# Exploring a nanobody's interface with an ASCH domain

The target was a bacterial ASCH domain-containing protein.

Target sequence: MKRIQFVSDPLVEQIIEGKKTASVAKVGEVEHDEDEYNSALVVGEYYAVYDSQFIHKCTIRIAAMELCRWNAIPERLWRGETNASAEEFKQDHLDYFHNPPEDFEFIAYYFELTEIVNSACVGYSNLT

Starting nanobody, numbered sequentially: QVQLVESGGGVVQPGRSLRLSCAASGSISSILSMGWYRQAPGKQRELVASIFRSDGYTNYADSVKGRFTISRDNSKNTMYLQMNSLKPEDTAVYYCYALAWSPITPDTYRIAQYWGQGTQVTVSS

Folding the sequences together gives this model.
């Protein structure tokens, strides 16, 4: 199964709660696997979602992608990122995109939660 | 899936004009964005101009604003770069590029980058 790691645990909790339904990638990153923690992004495929400690928390299916411009943030994207506005979305992603110019292109991907790993079972298995 | 072929490069004197063409073929309905990059010897490839397919939004590098114009002819699946007031600093290999949907299986696909082979533009007296 392909993999996605979120180094911010609140983002994984938002996915599990059904609040976060979108995320972003850089154009160059969607074409290849670069490490064992993050797989290439492909519409129609399933992804094991890992937290900051590389614990499998849930499974998603990527349902759609969209090529976006920094000066035209889609409402679906900032709502799926749990933001209140395009401006809040941009503020939250400045560091990730390294203060991008107005015309910067990036990828939005949209996903559906398909499985939640039982955290009680995960907690018991980690008692060592 | 998408093939891109550039033409229109050449050697010209400063202050003259050239028009580059990029003919797209294959899965052209899958194209999301097209544009031009250039690479001078010893430099990194840089964006020159682009056009976003969904709304026609155009973007230009600061160094070419007011001199270069990107356009497209949908009836010929061809993108153009009109280069006016050429300077020696514009000397480079110019590459057409596209971002397009790329199917992997009948049920899976991704966005991929496609590049032309490049066309040389030389501006010298």
């Amino acid at each position: 199964m392909k993999r996605i790691q979120f180094v911010s645990d609140p983002l994984v909790e938002q996915i599990i709660e059904g609040k976060k339904t979108a995320s972003v990638a850089k154009v160059g990153e969607v074409e290849h696997d670069e490490d064992e923690y993050n797989s290439a992004l492909v519409v129609g495929e399933y992804y094991a979602v890992y937290d900051s400690q590389f614990i499998h928390k849930c499974t998603i299916r990527i349902a759609a992608m969209e090529l976006c411009r920094w000066n035209a943030i889609p409402e679906r994207l900032w709502r799926g990122e749990t933001n209140a506005s395009a401006e809040e979305f941009k503020q939250d992603h400045l560091d990730y995109f390294h203060n991008p110019p107005e015309d910067f292109e990036f990828i939005a991907y949209y996903f559906e939660l398909t499985e939640i790993v039982n955290s009680a079972c995960v907690g018991y298995s980690n008692l060592t | 899936q998408v093939q891109l072929v550039e033409s229109g490069g050449g050697v010209v004197q400063p202050g003259r004009s050239l028009r580059l063409s990029c003919a797209a073929s294959g899965s052209i309905s899958s194209i999301l964005s097209m544009g031009w990059y250039r690479q001078a010897p010893g430099k990194q490839r840089e964006l020159v101009a682009s056009i976003f397919r969904s709304d026609g939004y155009t973007n230009y590098a600061d160094s070419v604003k007011g001199r270069f114009t990107i356009s497209r002819d949908n009836s010929k699946n061809t993108m153009y770069l009109q280069m006016n007031s050429l300077k020696p600093e514009d000397t480079a290999v110019y590459y057409c590029y596209a971002l397009a949907w790329s199917p992997i299986t009948p049920d899976t696909y991704r966005i991929a980058q496609y590049w032309g082979q490049g066309t040389q533009v030389t501006v010298s007296s």

All structures and binding effects described here were computed, not measured.

## Contacts from CDR2 and CDR3

Round 1 applied F52G, D55E and T108E to the starting design, the initial reference. In CDR2, Phe52 lay against target Leu67, Arg69 and Glu105, while Asp55 formed a salt bridge with Arg69. In CDR3, Thr108 touched target Val42, Gly44 and Glu45. The complex was predicted to form far less readily, with no reliable binding mode. Losing the ring or placing an acid beside Glu45 could each have been costly.

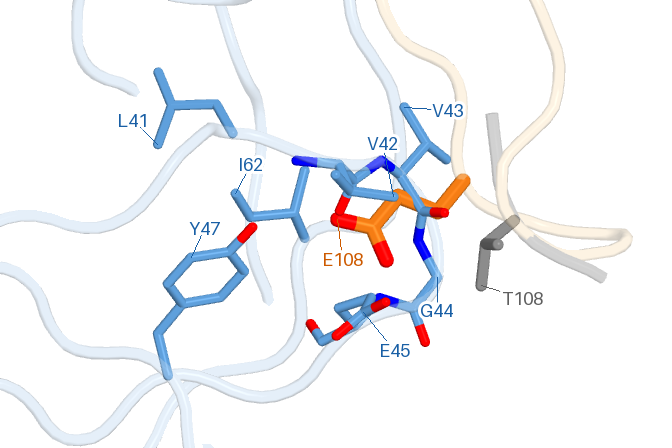
T108E overlaid on the reference pose near target Val42, Gly44 and Glu45, with the old side chain gray, the new one orange and target residues blue. In every panel, a dashed line is a polar contact in that particular model; the discussion ignores those that don't recur across predictions.

Round 2 combined I104L, A112V and Q113R in CDR3. Ile104 grazed target Val42 and Ala112 grazed target Glu31, while Gln113 touched Val27 and Glu31, hydrogen-bonding to the latter through its backbone. The change hurt predicted binding. The placement became uncertain, leaving no contacts to explain why.

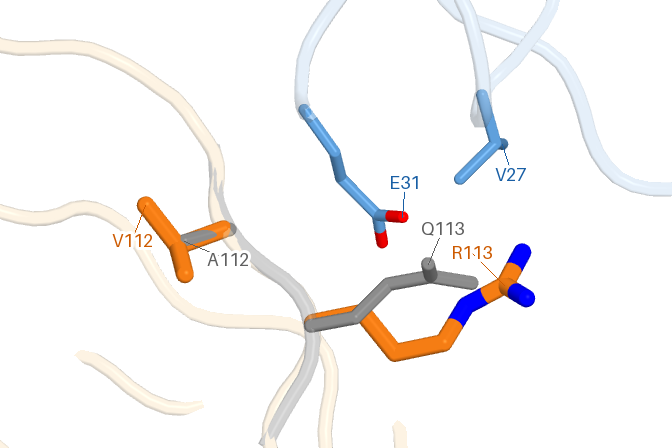
Q113R and A112V near target Val27 and Glu31.

Round 3 paired D55E, at the salt bridge to target Arg69, with I111T, where isoleucine rested on target Leu67 and Ile107. The binder was predicted to end up binding much worse, and no dependable pose emerged. Threonine may have been too small and polar for those greasy neighbours, though the longer acid could also have mattered.

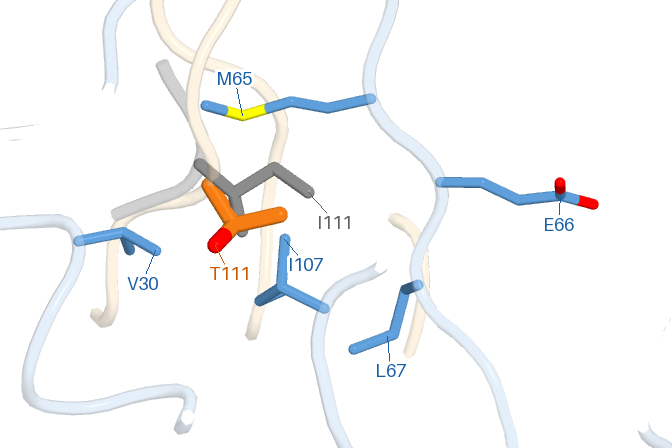
I111T overlaid on the reference pose near target Leu67 and Ile107.

Round 4 made I111N alone, at the same contact with target Leu67 and Ile107. The modelled complex formed far less readily and could not be placed with confidence. This single mutation suggested that the position needed a nonpolar side chain, since burying an amide without hydrogen-bond partners is costly.

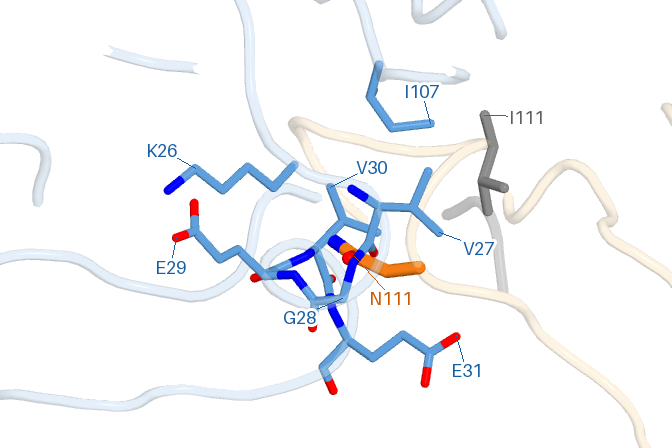
I111N overlaid on the reference pose near target Val27, Val30 and Ile107.

## The surface around target Leu67 and Arg69

Round 5 introduced L32W, D55Y and N59D. Leu32 in CDR1 touched target Leu67, Asp55 paired with target Arg69, and Asn59 hydrogen-bonded to target Asp103. The mutations greatly hurt predicted binding, leaving the pose unresolved. Possible causes included crowding by tryptophan, loss of the salt bridge and repulsion between two aspartates.

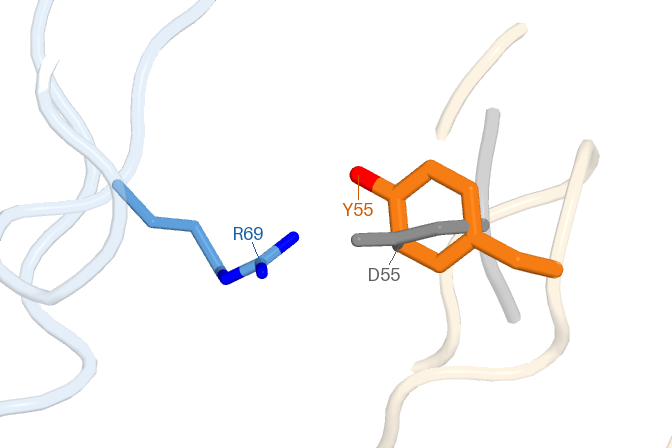
D55Y overlaid on the reference pose beside target Arg69.

Round 6 tested Y57L, replacing a CDR2 tyrosine that leaned on target Arg69 and hydrogen-bonded to Asn71. The nanobody came out binding worse in the prediction, without a trustworthy placement. Leucine offered neither a flat ring for the arginine nor a hydroxyl for the asparagine, which probably explained the loss.

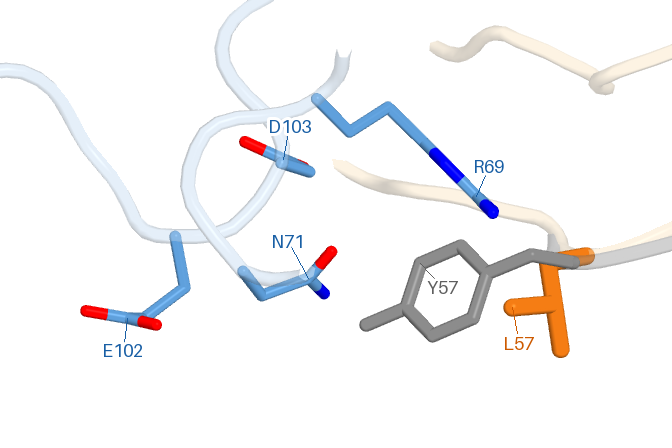
Y57L near target Arg69 and Asn71.

Round 7 combined Y109W and I111L. Tyr109 touched target Val43 and shared a backbone hydrogen bond with it, while Ile111 contacted target Leu67 and Ile107. The complex was expected to form much less readily, and its arrangement was uncertain. Both mutations preserved hydrophobic character, so shape may have been the difficulty.

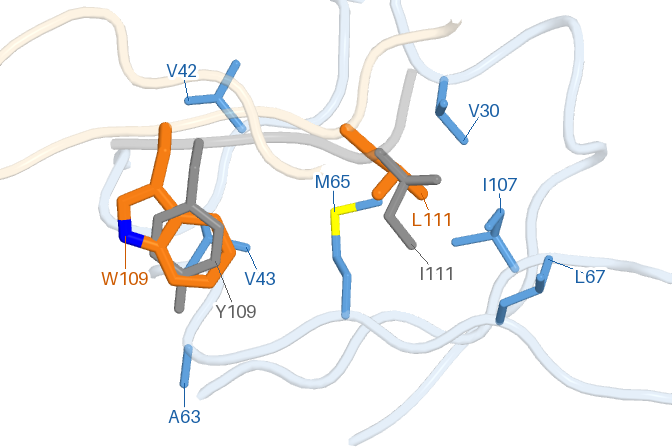
I111L and Y109W near target Val43, Leu67 and Ile107.

Round 8 brought together F52Y, D107T and Y109I. Phe52 sat against target Leu67, Arg69 and Glu105, binder Asp107 brushed target Val43 and Gly44, and Tyr109 lay along Val43. The change was very harmful to predicted binding. With no credible pose, the responsible mutation could not be identified.

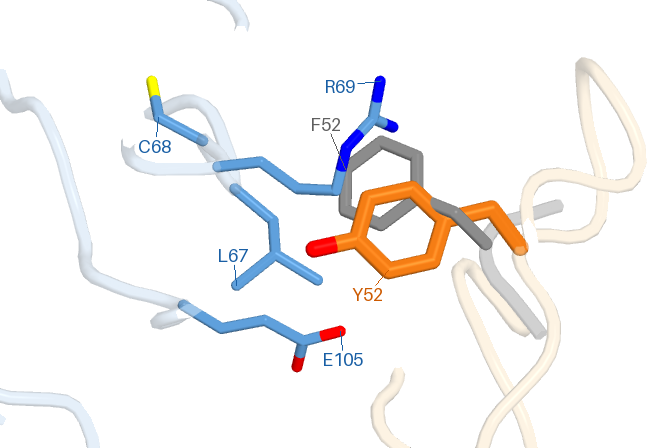
F52Y overlaid on the reference pose near target Leu67, Arg69 and Glu105.

Round 9 made F52W alone, enlarging the ring against target Leu67, Arg69 and Glu105. The binder was predicted to bind far better and became the reference. Trp52 kept those contacts, reached target Cys68 and hydrogen-bonded to Glu105. The indole probably helped by offering both a broader surface and an NH donor. Elsewhere, Tyr57 gained contact with target Asp103, while Ser33 and Arg110 lost hydrogen bonds to target Glu105 and the Glu31 backbone, respectively.

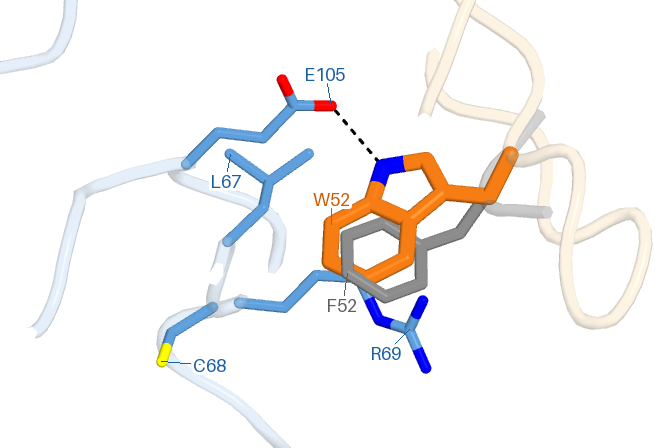
F52W beside target Leu67, Cys68, Arg69 and Glu105.

Round 10 paired W52D, removing that indole from beside target Glu105, with I111L, where isoleucine now touched target Met65 and Ile107. The predicted complex formed far less readily and lacked a well-defined pose. Aspartate likely sacrificed packing and repelled Glu105, although Leu111 may have contributed.

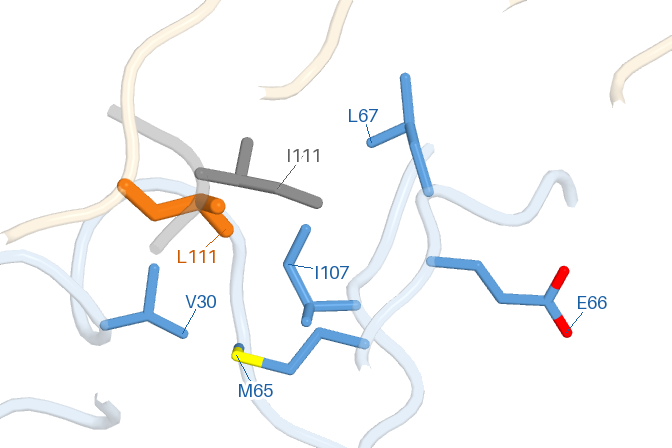
I111L near target Met65, Leu67 and Ile107.

## CDR3 along target Val42 to Glu45

Round 11 combined I28T, at a CDR1 position without steady target contact, and Y109R, where tyrosine touched target Val43 and bonded to its backbone. The change hurt modelled binding. Thr28 made no lasting contact either, and Arg109 kept the backbone bond but lost the packing. Binder Arg110 also lost contact with target Val42. Looser packing here may have been responsible, though an indirect effect of Thr28 remained possible.

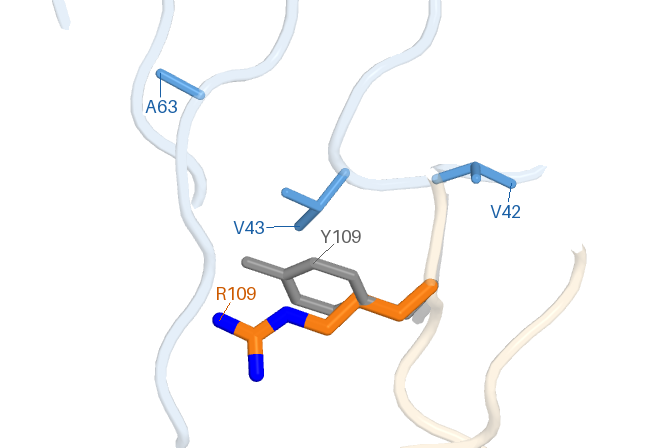
Y109R near target Val42 and Val43.

Round 12 tried L99R and T108V in CDR3. Leu99 rested on target Val27 and Leu67, and Thr108 on target Gly44 and Glu45. The binder ended up with much weaker predicted binding. Arg99 kept its neighbours and added a salt bridge to target Glu105, but Val108 lost Gly44, and binder Gln113 lost packing against target Glu31. Placing a charge against hydrophobic residues may have cost more than the bridge repaid.

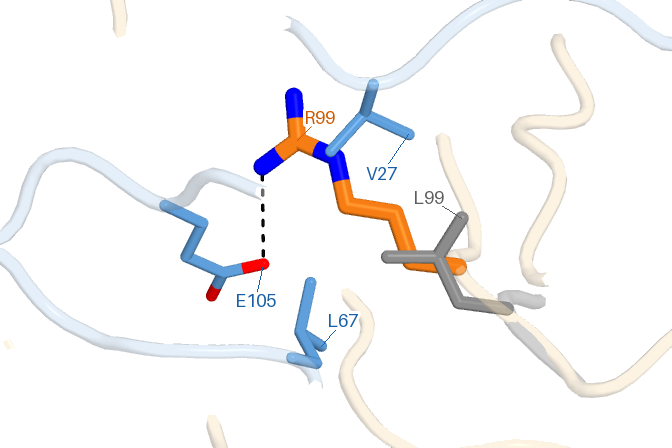
L99R near target Val27, Leu67 and Glu105.

Round 13 combined S102E and T108K. Ser102 had no steady target contact, while Thr108 touched target Gly44 and Glu45. The complex was predicted to form more readily, and this design replaced the reference. Lys108 kept both contacts, reached target Val42 and formed a salt bridge with Glu45, whereas Glu102 found no consistent partner. That pointed to the lysine's charge and reach, though it was not tested alone. Binder Arg110 regained its bond to the target Glu31 backbone, and Gln113 lost touch with target Val27.

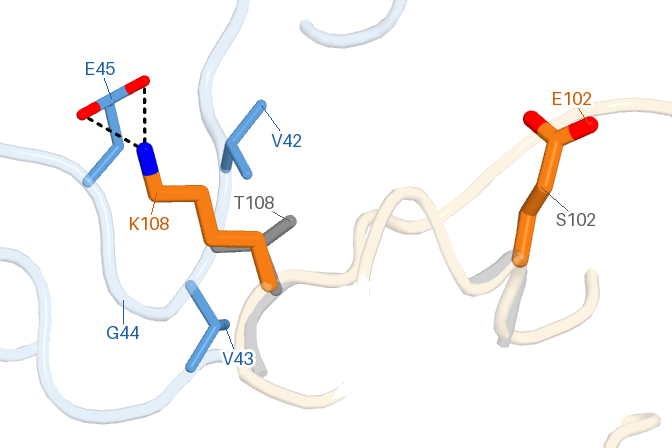
T108K and S102E, with target Val42, Gly44 and Glu45.

## The base of CDR3 and target Val27 to Glu31

Round 14 made A112V and Q113R. Ala112 touched target Glu31, to which the Gln113 backbone hydrogen-bonded. The pair severely hurt predicted binding and yielded no convincing pose. As in round 2, either crowding by valine or a poorly accommodated arginine might have been responsible.

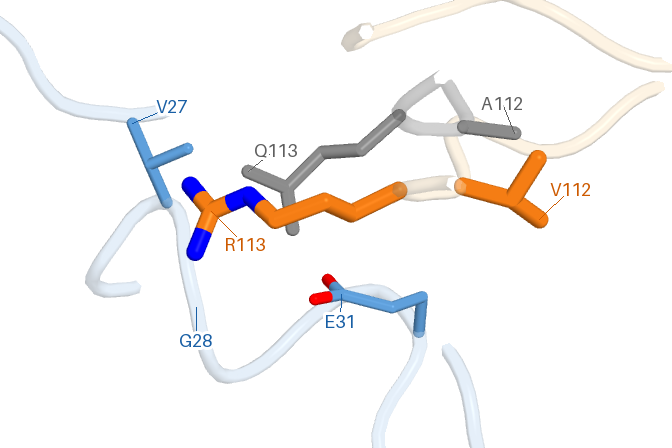
Q113R and A112V near target Val27, Gly28 and Glu31.

Round 15 combined L99I, Y109R and Q113R. Leu99 touched target Val27 and Leu67, while Tyr109 and Gln113 made backbone hydrogen bonds to target Val43 and Glu31, respectively. The binder was predicted to bind better and became the reference. Ile99 added contact with target Glu105, and Arg109 preserved the Val43 bond. Arg113 lay against target Val27 and Glu29, formed a salt bridge with Glu29, and made backbone bonds to Gly28 and Val30.

Elsewhere, binder Ser33 and Tyr97 gained hydrogen bonds to target Glu105 as Ser50 lost one, and Leu32 gained contact with target Leu67. Tyr57 released target Asp103, and Arg110 lost its Glu31 backbone bond. Closer engagement of the target loop plausibly helped, although no mutation was isolated. Arg113's fit here cast suspicion on Val112 in rounds 2 and 14.

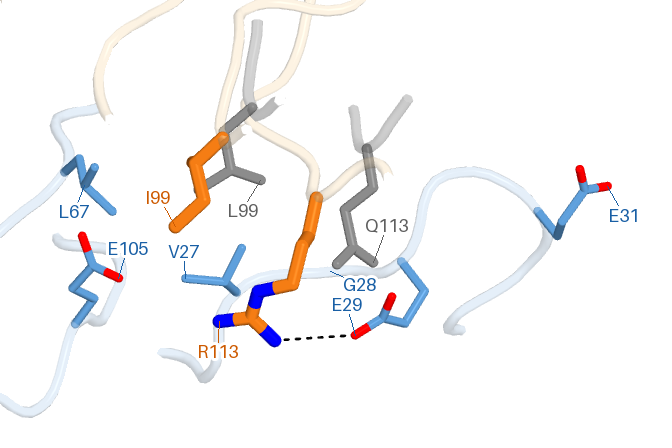
Q113R and L99I near target Val27, Glu29, Leu67 and Glu105.

## What the target asks of a binder

The best design carried F52W, L99I, S102E, T108K, Y109R and Q113R. It was predicted to bind far better than the starting nanobody, with a confidently modelled interface.

Final sequence: QVQLVESGGGVVQPGRSLRLSCAASGSISSILSMGWYRQAPGKQRELVASIWRSDGYTNYADSVKGRFTISRDNSKNTMYLQMNSLKPEDTAVYYCYAIAWEPITPDKRRIARYWGQGTQVTVSS

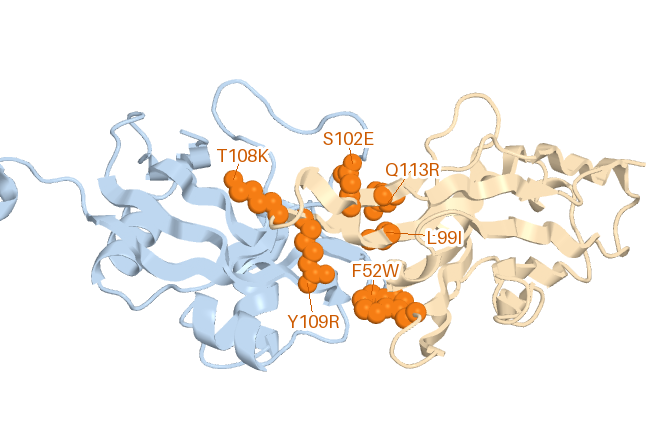
The final complex, with the target pale blue, the binder pale orange and side chains that differ from the start as orange spheres.

The predictions favored a hydrophobic centre with polar partners around it. Single mutations gave the clearest support to binder Trp52 against target Leu67 and Glu105, Tyr57 against Arg69 and Asn71, and Ile111 against Met65, Leu67 and Ile107. Combined mutations suggested a branched nonpolar residue at binder position 99 and complementary charges at the edges: Asp55 for target Arg69, Lys108 for Glu45 and Arg113 for Glu29. Position 109 kept its backbone bond to target Val43 with either tyrosine or arginine.

The predictions argued against asparagine at binder position 111 and leucine at 57. Less conclusively, they disfavored other replacements of Ile111 or Asp55, small side chains at 52, arginine at 99, valine at 112, and acids facing the target's own acidic residues.